The target is a GST N-terminal domain-containing protein from Gammaproteobacteria.

Target sequence: MSENYTLYQYESCPFCYRVRLFLDEAGITLQLKDTMMDQGAFVELIRGGGSPTVPCLRIEDSSGDVRWLYESLDIIKFLKERKNQGNGFVD

Starting nanobody sequence: QLQLVESGGGLVQAGGSLRLSCTASGSTAVIGWFRQGPGKEREFVAVIHLILDFSYYVDSVKGRFTISRDNAKNTLYLQMNSLKSEDTAVYYCAALVLEDRSPDYWGKGTRVTVSS

Modelled complex:
């Protein structure tokens, strides 16, 4: 069963760009939310993750459990591992 | 590189008030406060989002703390009222949405001690 991913980010953030470049090179499509221009996304990030910093990956598993993963390099490492396992992208 | 300098910390009795200041050396659209209590991880306190024009607070300080900004001085303030012993921490100003959680984007901190 697949996981659902949402990346909280904004266009001009260099570390967000690092993650988006990886997604493009890896052929991964996932939902993007813009914390600079979308108040709902900004509040979701703080309430769920505990910090307004970006990038942050929201990970929802098949049971509906949610994990919030911060730091661009950790996000990339996580997504590489999931891609190698054949899990859950594009959902 | 953006530099942030905090001031205004000190010793205060429970129920008292303090105002913290954070002066930034450059521009940022989102800026706020974190704190780290003894033996605890750094936690979010309050933020001003200048593009979306709103402020947001962690529930534990809502109604007691007020965040504000003086644009002419490029200075962020945190007014802390009705202080409790659990508010004891080193308070950090940070440019929160611009970057990963790197030490280069945090101030040095200002210590607040709330005595009972």
């Amino acid at each position: 069963m697949s996981e659902n991913y949402t990346l909280y980010q904004y266009e001009s953030c260099p570390f967000c760009y690092r993650v988006r470049l990886f997604l493009d090179e890896a052929g991964i499509t996932l939902q993007l939310k813009d914390t600079m221009m979308d108040q709902g996304a900004f509040v979701e990030l703080i309430r769920g993750g505990g910090s307004p910093t970006v990038p942050c990956l929201r990970i929802e598993d098949s049971s509906g459990d949610v994990r919030w993963l911060y730091e661009s390099l950790d996000i990339i490492k996580f997504l590489k591992e999931r891609k190698n396992q054949g899990n859950g992208f594009v959902d | 590189q953006l530099q942030l300098v905090e001031s205004g910390g000190g010793l205060v009795q429970a129920g008292g008030s303090l105002r913290l200041s954070c002066t930034a050396s450059g521009s940022t659209a989102v800026i706020g406060w974190f704190r780290q209590g003894p033996g605890k991880e750094r936690e979010f306190v309050a933020v001003i989002h200048l593009i979306l024009d709103f402020s947001y607070y962690v529930d534990s300080v809502k109604g007691r703390f007020t965040i504000s900004r003086d644009n002419a001085k490029n200075t962020l303030y945190l007014q802390m009222n009705s202080l409790k012993s659990e508010d004891t921490a080193v308070y950090y100003c940070a440019a929160l949405v611009l970057e990963d959680r790197s030490p280069d984007y945090w101030g040095k901190g200002t210590r607040v001690t709330v005595s009972s």

All structures and effects on binding described here come from computational prediction, not from experiments.

## Mutant 1

What does L52R/D100R do to the starting design, the first reference?

Predicted affinity decreases. In the reference, binder Leu52 lies against target Met36, Met37 and Gln39, while binder Asp100 hydrogen-bonds to target Ser72. Arginine may suit the methionines poorly, but the mutant cannot be placed reliably, and neither edit can be blamed alone.

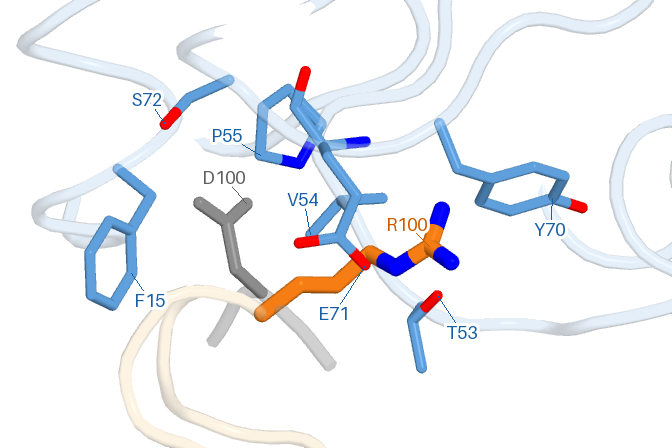
D100R, overlaid on the reference pose, is shown with the old side chain gray, the new one orange and target residues including Phe15, Glu71 and Ser72 blue. In every panel, a dashed line is a polar contact in that particular model; the text goes by what most predictions agree on, which may be fewer bonds.

## Mutant 2

How does H49M fare?

It is a poorer predicted binder. Binder His49 hydrogen-bonds to the backbone of target Thr35 and touches Met36 and Phe42. Methionine cannot supply that bond, which may be why the mutant has no dependable pose.

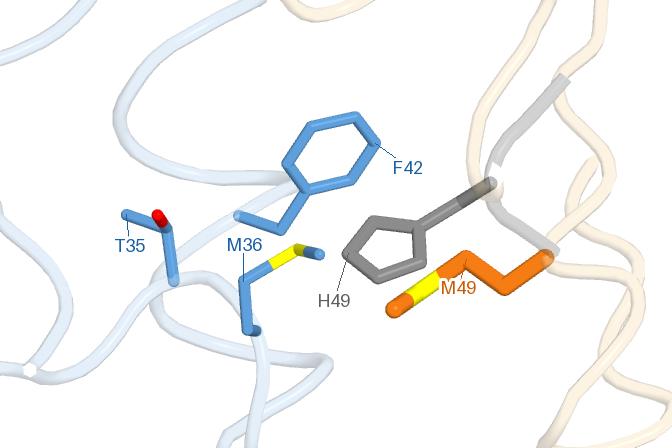
H49M is shown with target Thr35, Met36 and Phe42.

## Mutant 3

What follows from L52R/F54Y?

The predicted effect is negative. Binder Phe54 rests on Gln39, Phe42 and Val43 of a target helix, beside the methionines covered by binder Leu52. The new pose is uncertain, but both edits add polarity to a largely hydrophobic contact, a plausible cost.

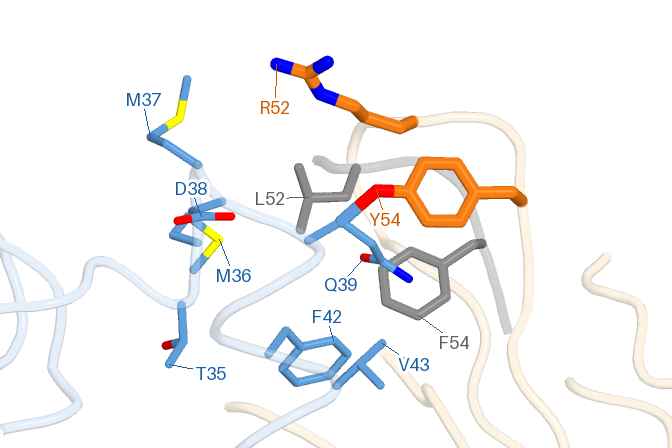
L52R/F54Y is shown with target Met36, Met37, Gln39, Phe42 and Val43.

## Mutant 4

How does D100N/R101M compare with the reference?

It is predicted to bind better and becomes the reference. Binder Asp100 gives up hydrogen bonds to target Ser72, and binder Arg101 those to target Ser51, Thr53 and Glu71. Both replacements only graze Glu71. Removing the aspartate's negative charge from beside that glutamate may outweigh the lost bonds, though this pair does not separate the two edits.

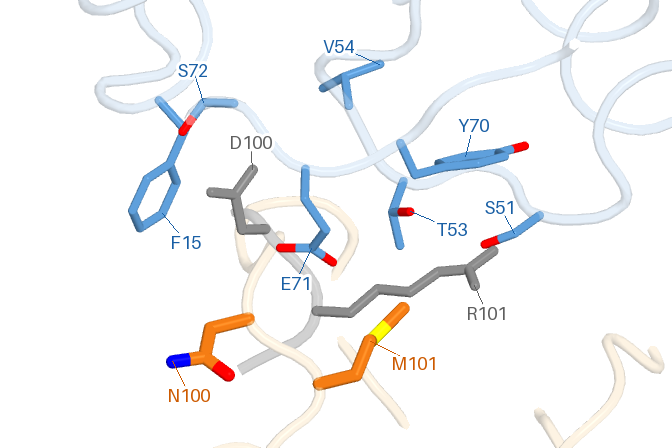
D100N/R101M is shown with target Ser51, Thr53, Glu71 and Ser72.

## Mutant 5

What happens with H49L?

Predicted affinity decreases sharply, and no reliable pose emerges. Like methionine, leucine is hydrophobic but cannot hydrogen-bond to the backbone of target Thr35 through its side chain. This suggests that binder position 49 needs more than nonpolar bulk.

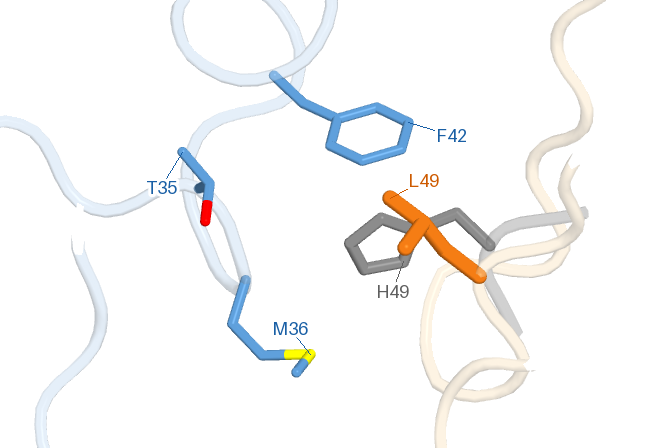
H49L is shown with target Thr35, Met36 and Phe42.

## Mutant 6

What is the effect of A29G?

Predicted affinity is about the same, and the reference stays. Binder Ala29 touches target Met36, whereas glycine makes no lasting contact, so this methyl group seems to contribute little.

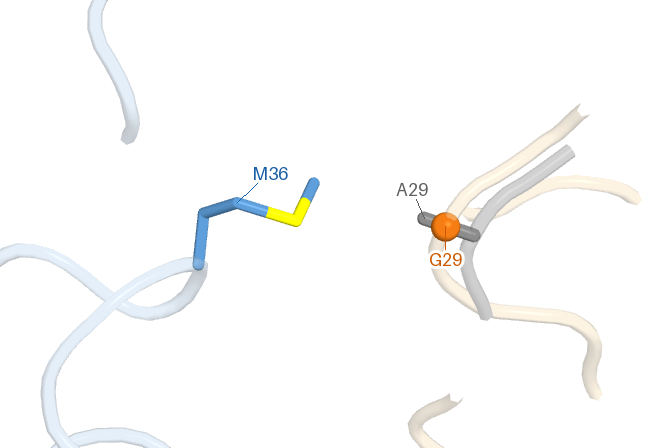
A29G is shown with target Met36.

## Mutant 7

How does the interface respond to F54H/L96I?

The modelled interface deteriorates. Binder His54 trades packing along the target helix for a hydrogen bond to Gln39. Binder Leu96 lies against target Tyr10, Pro52 and Thr53, but isoleucine only brushes Tyr10. Other losses include a salt bridge from binder Glu99 to target Arg18. Reduced packing at either edited site could be responsible.

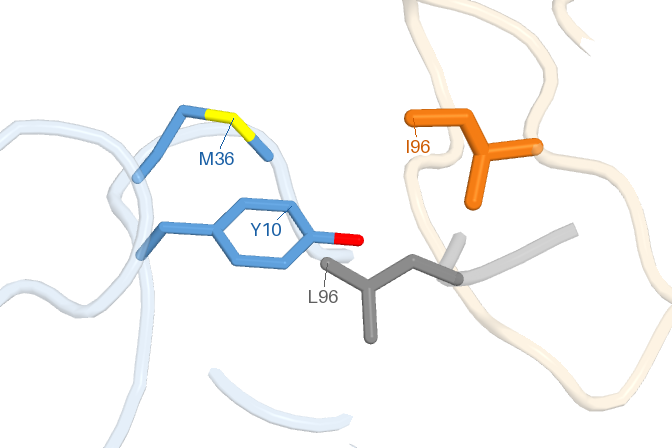
L96I is shown with target Tyr10 and Met36, the old binder overlaid on the new pose.

## Mutant 8

What does V97T/P103R do?

Predicted affinity increases, and both edits are carried forward. Binder Val97 only skims target Tyr10 and Phe15, while binder Pro103 and both new residues lack steady contacts, so direct interactions do not explain the gain. The pose shifts, bringing binder Val47, Leu52 and Met101 against target Ile46, Met36 and Tyr10, respectively. Meanwhile, binder Ala29 and Val30 leave target Met36, and binder Phe44 leaves target Pro52.

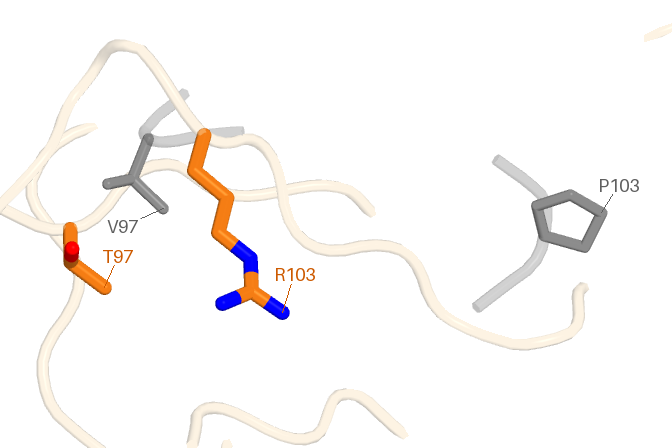
V97T/P103R is shown with the old binder overlaid on the new pose and no target residue near enough to draw.

## Mutant 9

Where does V30M leave predicted affinity?

It decreases greatly. Valine and methionine at binder position 30 both contact target Phe42, so that contact alone explains little. Elsewhere some contacts form, but binder Val47 loses target Ile46, and binder Met101 loses target Tyr10 and Met36. The longer side chain may disturb the surrounding fit.

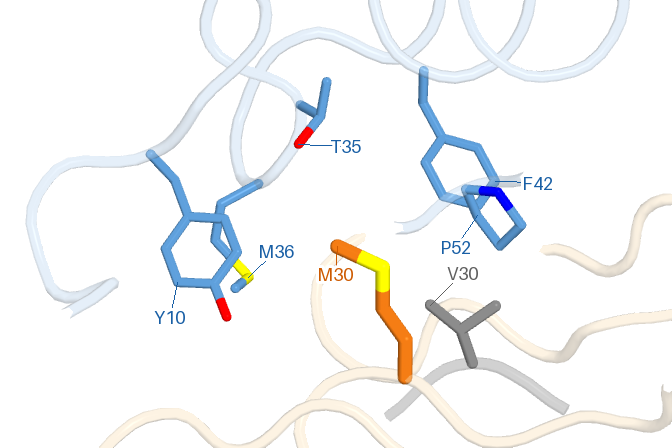
V30M is shown with target Tyr10, Met36, Phe42 and Pro52.

## Mutant 10

What comes of M101R, which restores the starting residue?

The mutant is a far poorer predicted binder. Binder Met101 nestles against target Tyr10 and Met36 and shares a backbone hydrogen bond with Val54. Arginine instead engages target Glu71 in a shifted pose, and binder Ser102 also loses its bond to Val54. Methionine therefore appears to help hold this binder loop in place.

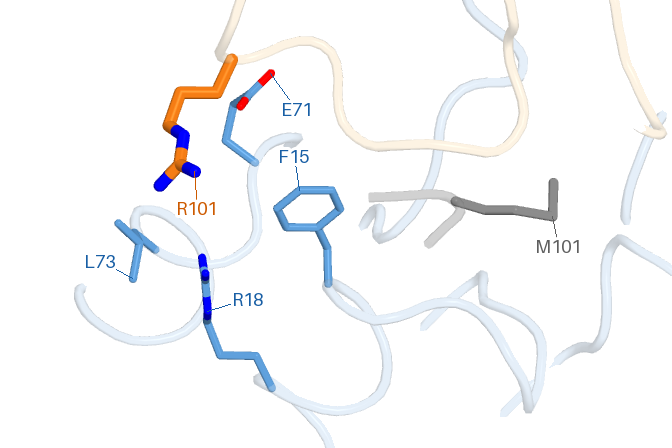
M101R is shown with target Phe15, Arg18, Glu71 and Leu73, the old binder overlaid on the new pose.

## Mutant 11

How does L52K/S102M fare?

It is predicted to bind much worse, with no trustworthy pose. Lysine puts a charge where binder Leu52 meets target Met36 and Met37. Binder Ser102, which touches target Phe15 and bonds to the Val54 backbone, loses its hydroxyl. Either change could account for the drop.

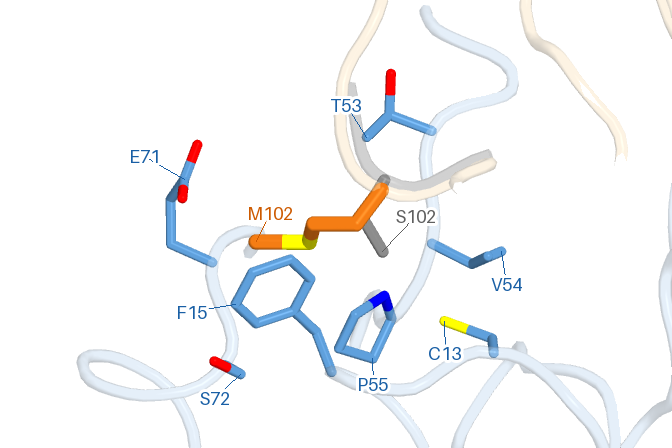
S102M is shown with target Cys13, Phe15, Thr53 and Val54.

## Mutant 12

What is the outcome of D104E?

The predicted effect is roughly neutral, and the edit is not kept. Binder Glu104 retains aspartate's contact with target Thr53 and adds a hydrogen bond to Ser51. That bond may do little more than replace one with water.

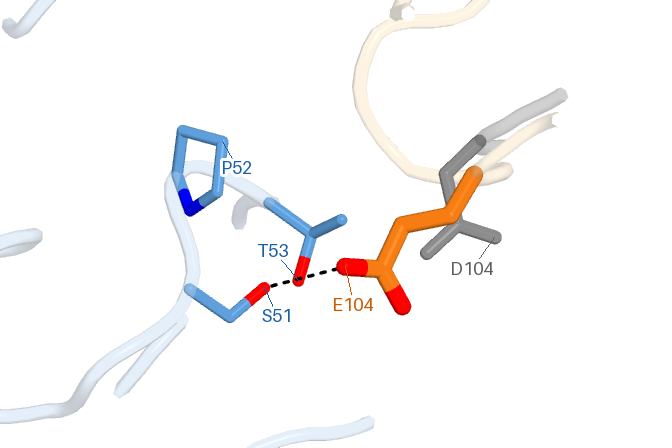
D104E is shown with target Ser51, Pro52 and Thr53.

## Mutant 13

How does H49Y/I51L affect the design?

The modelled interface deteriorates badly, leaving the pose uncertain. In the reference, binder His49 bonds to the target Thr35 backbone and binder Ile51 touches target Met36. Tyrosine may be too long to reproduce that bond, although the reshaped side chain at 51 could also contribute.

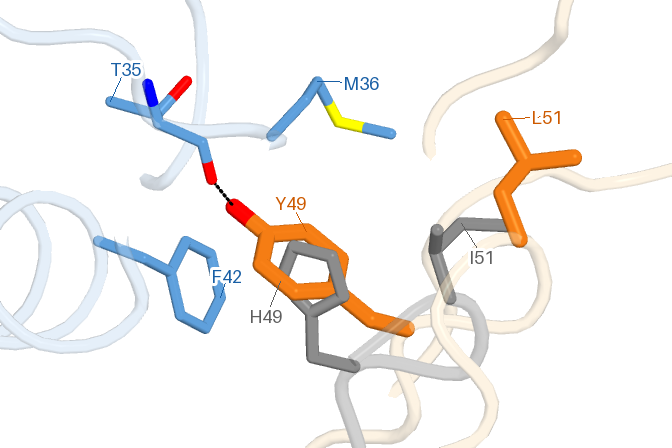
H49Y/I51L is shown with target Thr35, Met36 and Phe42.

## Mutant 14

What results from H49D/F54P?

The predicted effect is strongly negative, and the binder cannot be positioned with confidence. Binder His49 and Phe54 both present rings to target Phe42, and both rings are removed. Aspartate probably cannot replace histidine's bond to target Thr35, while proline may distort the binder backbone.

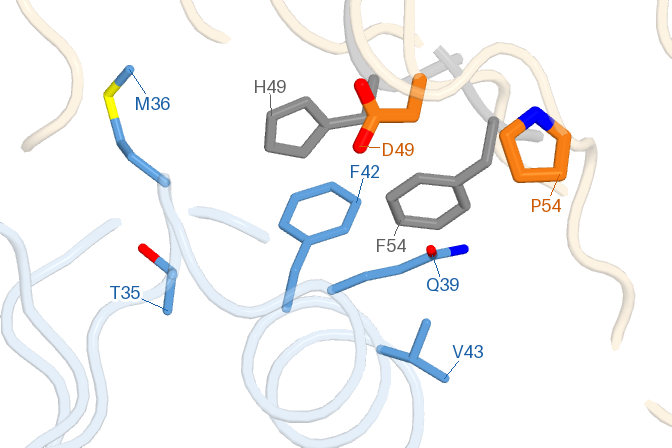
H49D/F54P is shown with target Thr35, Gln39, Phe42 and Val43.

## Mutant 15

How does L96G/N100Q compare with the reference?

It is a much poorer predicted binder. Binder Leu96 covers target Pro52 and Thr53, whereas glycine scarcely reaches Thr53. Binder Gln100 swaps faint contacts with target Tyr10 and Phe15 for a bond from its backbone to Glu71, and binder Ser102 loses its bond to target Val54. Lost packing and a rearranged loop are plausible causes.

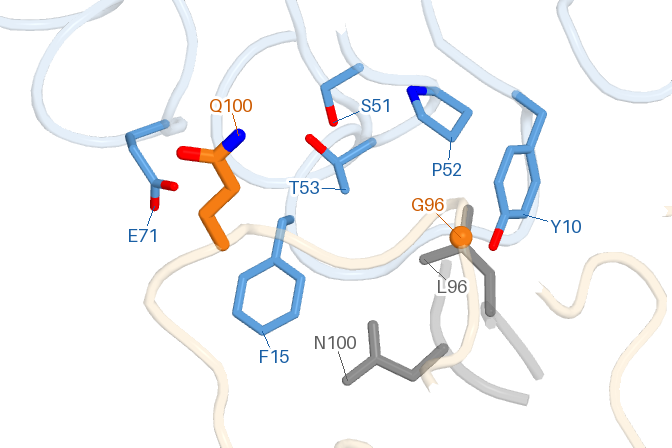
L96G/N100Q is shown with target Tyr10, Phe15, Pro52, Thr53 and Glu71.

## Mutant 16

What happens with Y56F/S102Y?

Predicted affinity decreases steeply. Binder Phe56 keeps tyrosine's contacts with target Val43 and Ile46 and also touches Arg47. Binder Tyr102 still meets target Phe15 but lacks serine's bond to the Val54 backbone. The contacts point toward position 102, though neither edit is tested alone.

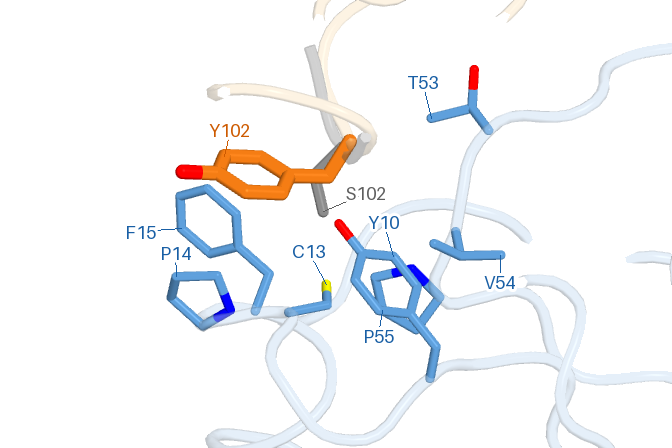
S102Y is shown with target Tyr10, Phe15, Thr53 and Val54.

## Mutant 17

What does V30L/L98Y do?

The mutant is predicted to bind far worse. In the reference, binder Val30 sits against target Phe42, and binder Leu98 lightly touches target Tyr10 and Met36. Both edits add bulk, so crowding is possible, as with V30M, but there is no reliable pose to confirm it.

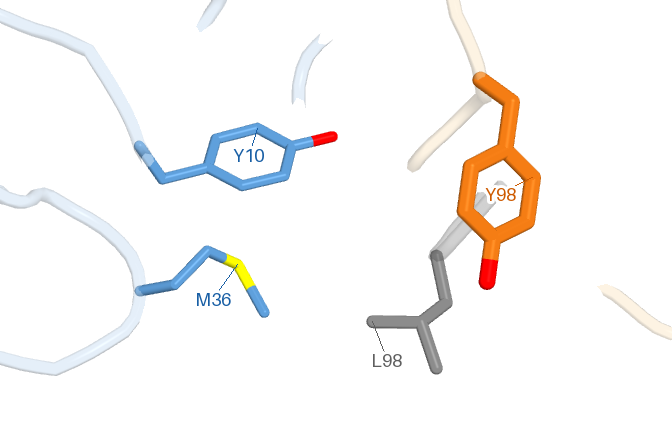
L98Y is shown with target Tyr10 and Met36, the mutant overlaid on the reference pose.

## Mutant 18

What is the effect of D104L?

The modelled interface improves, and this mutant becomes the reference. Binder Asp104 contacts target Thr53, whereas leucine settles against Pro52. Binder Leu52 gains target Asp38, while binder Leu96 and Met101 lose target Thr53 and Met36, respectively. Since glutamate makes little difference here, a nonpolar side chain on the proline ring seems more useful than an extra hydrogen bond.

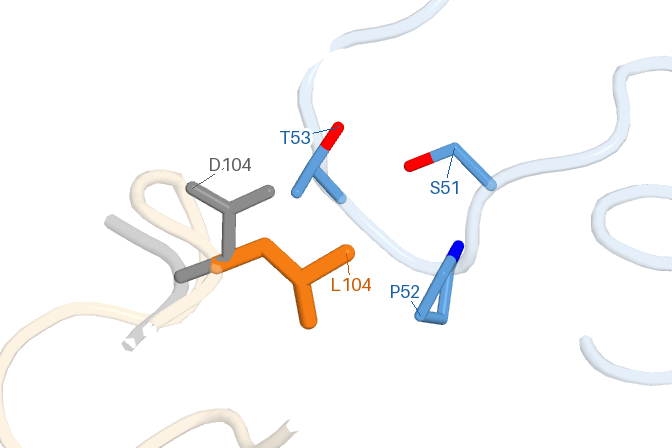
D104L is shown with target Ser51, Pro52 and Thr53.

## Mutant 19

How does Y56D/L104F fare?

It is predicted to bind much worse. Binder Tyr56 lies on target Val43 and Ile46 and hydrogen-bonds to Arg47. Aspartate forms a salt bridge with that arginine but gives up the packing, and binder Lys62 brings a like charge near it. Binder Phe104 contacts target Pro52 and Thr53. The salt bridge may not repay the lost ring, though L104F could share the blame.

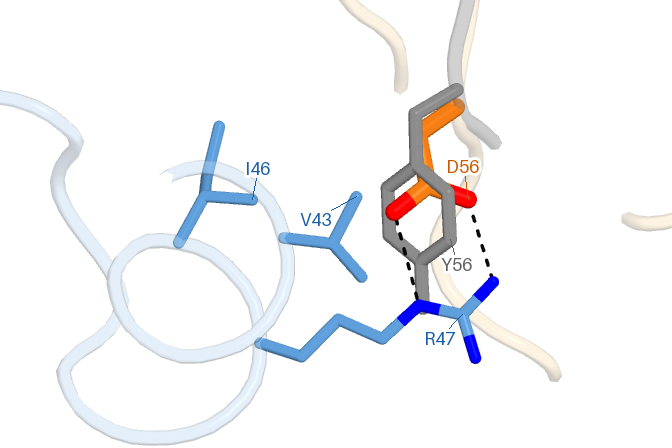
Y56D is shown with target Val43, Ile46 and Arg47.

## The resulting design

The best design is mutant 18, which carries V97T/D100N/R101M/P103R/D104L. It is a far better predicted binder than the start, and its interface is modelled with confidence.

Final sequence: QLQLVESGGGLVQAGGSLRLSCTASGSTAVIGWFRQGPGKEREFVAVIHLILDFSYYVDSVKGRFTISRDNAKNTLYLQMNSLKSEDTAVYYCAALTLENMSRLYWGKGTRVTVSS

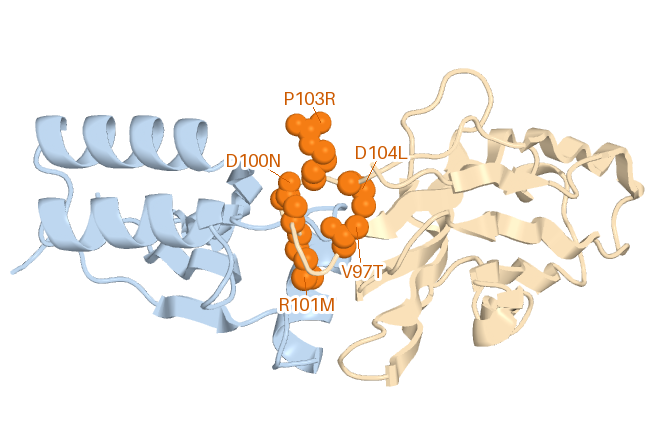
The final complex is shown with the target pale blue, the binder pale orange and the side chains that differ from the start as orange spheres.

## What this target wants

The predictions favor hydrophobic coverage of the target's Met36–Met37 loop and the adjoining helix. Binder Leu52 covers the methionines, while binder Val30, Phe44, Val47, Phe54 and Tyr56 cover the face formed by target Phe42, Val43 and Ile46. Binder Tyr56 and Asp59 add polar contacts to target Arg47. Elsewhere, the favored design places binder Leu96 and Leu104 on target Pro52, and binder Met101 on target Tyr10.

The hydrogen bonds that appear most valuable reach the target backbone, from binder His49 to Thr35 and from binder Met101 and Ser102 to Val54. The predictions thus favor histidine at 49, methionine over arginine at 101 and, less certainly, a small hydroxyl side chain at 102.

They argue against replacing binder His49 or enlarging Val30. On the weaker evidence of paired edits, they also disfavor a positive charge at binder position 52, a more polar ring or proline at 54, aspartate at 56, loss of leucine at 96 and bulk at 102. An added hydrogen bond or salt bridge does not by itself ensure higher predicted affinity, especially when it costs hydrophobic packing.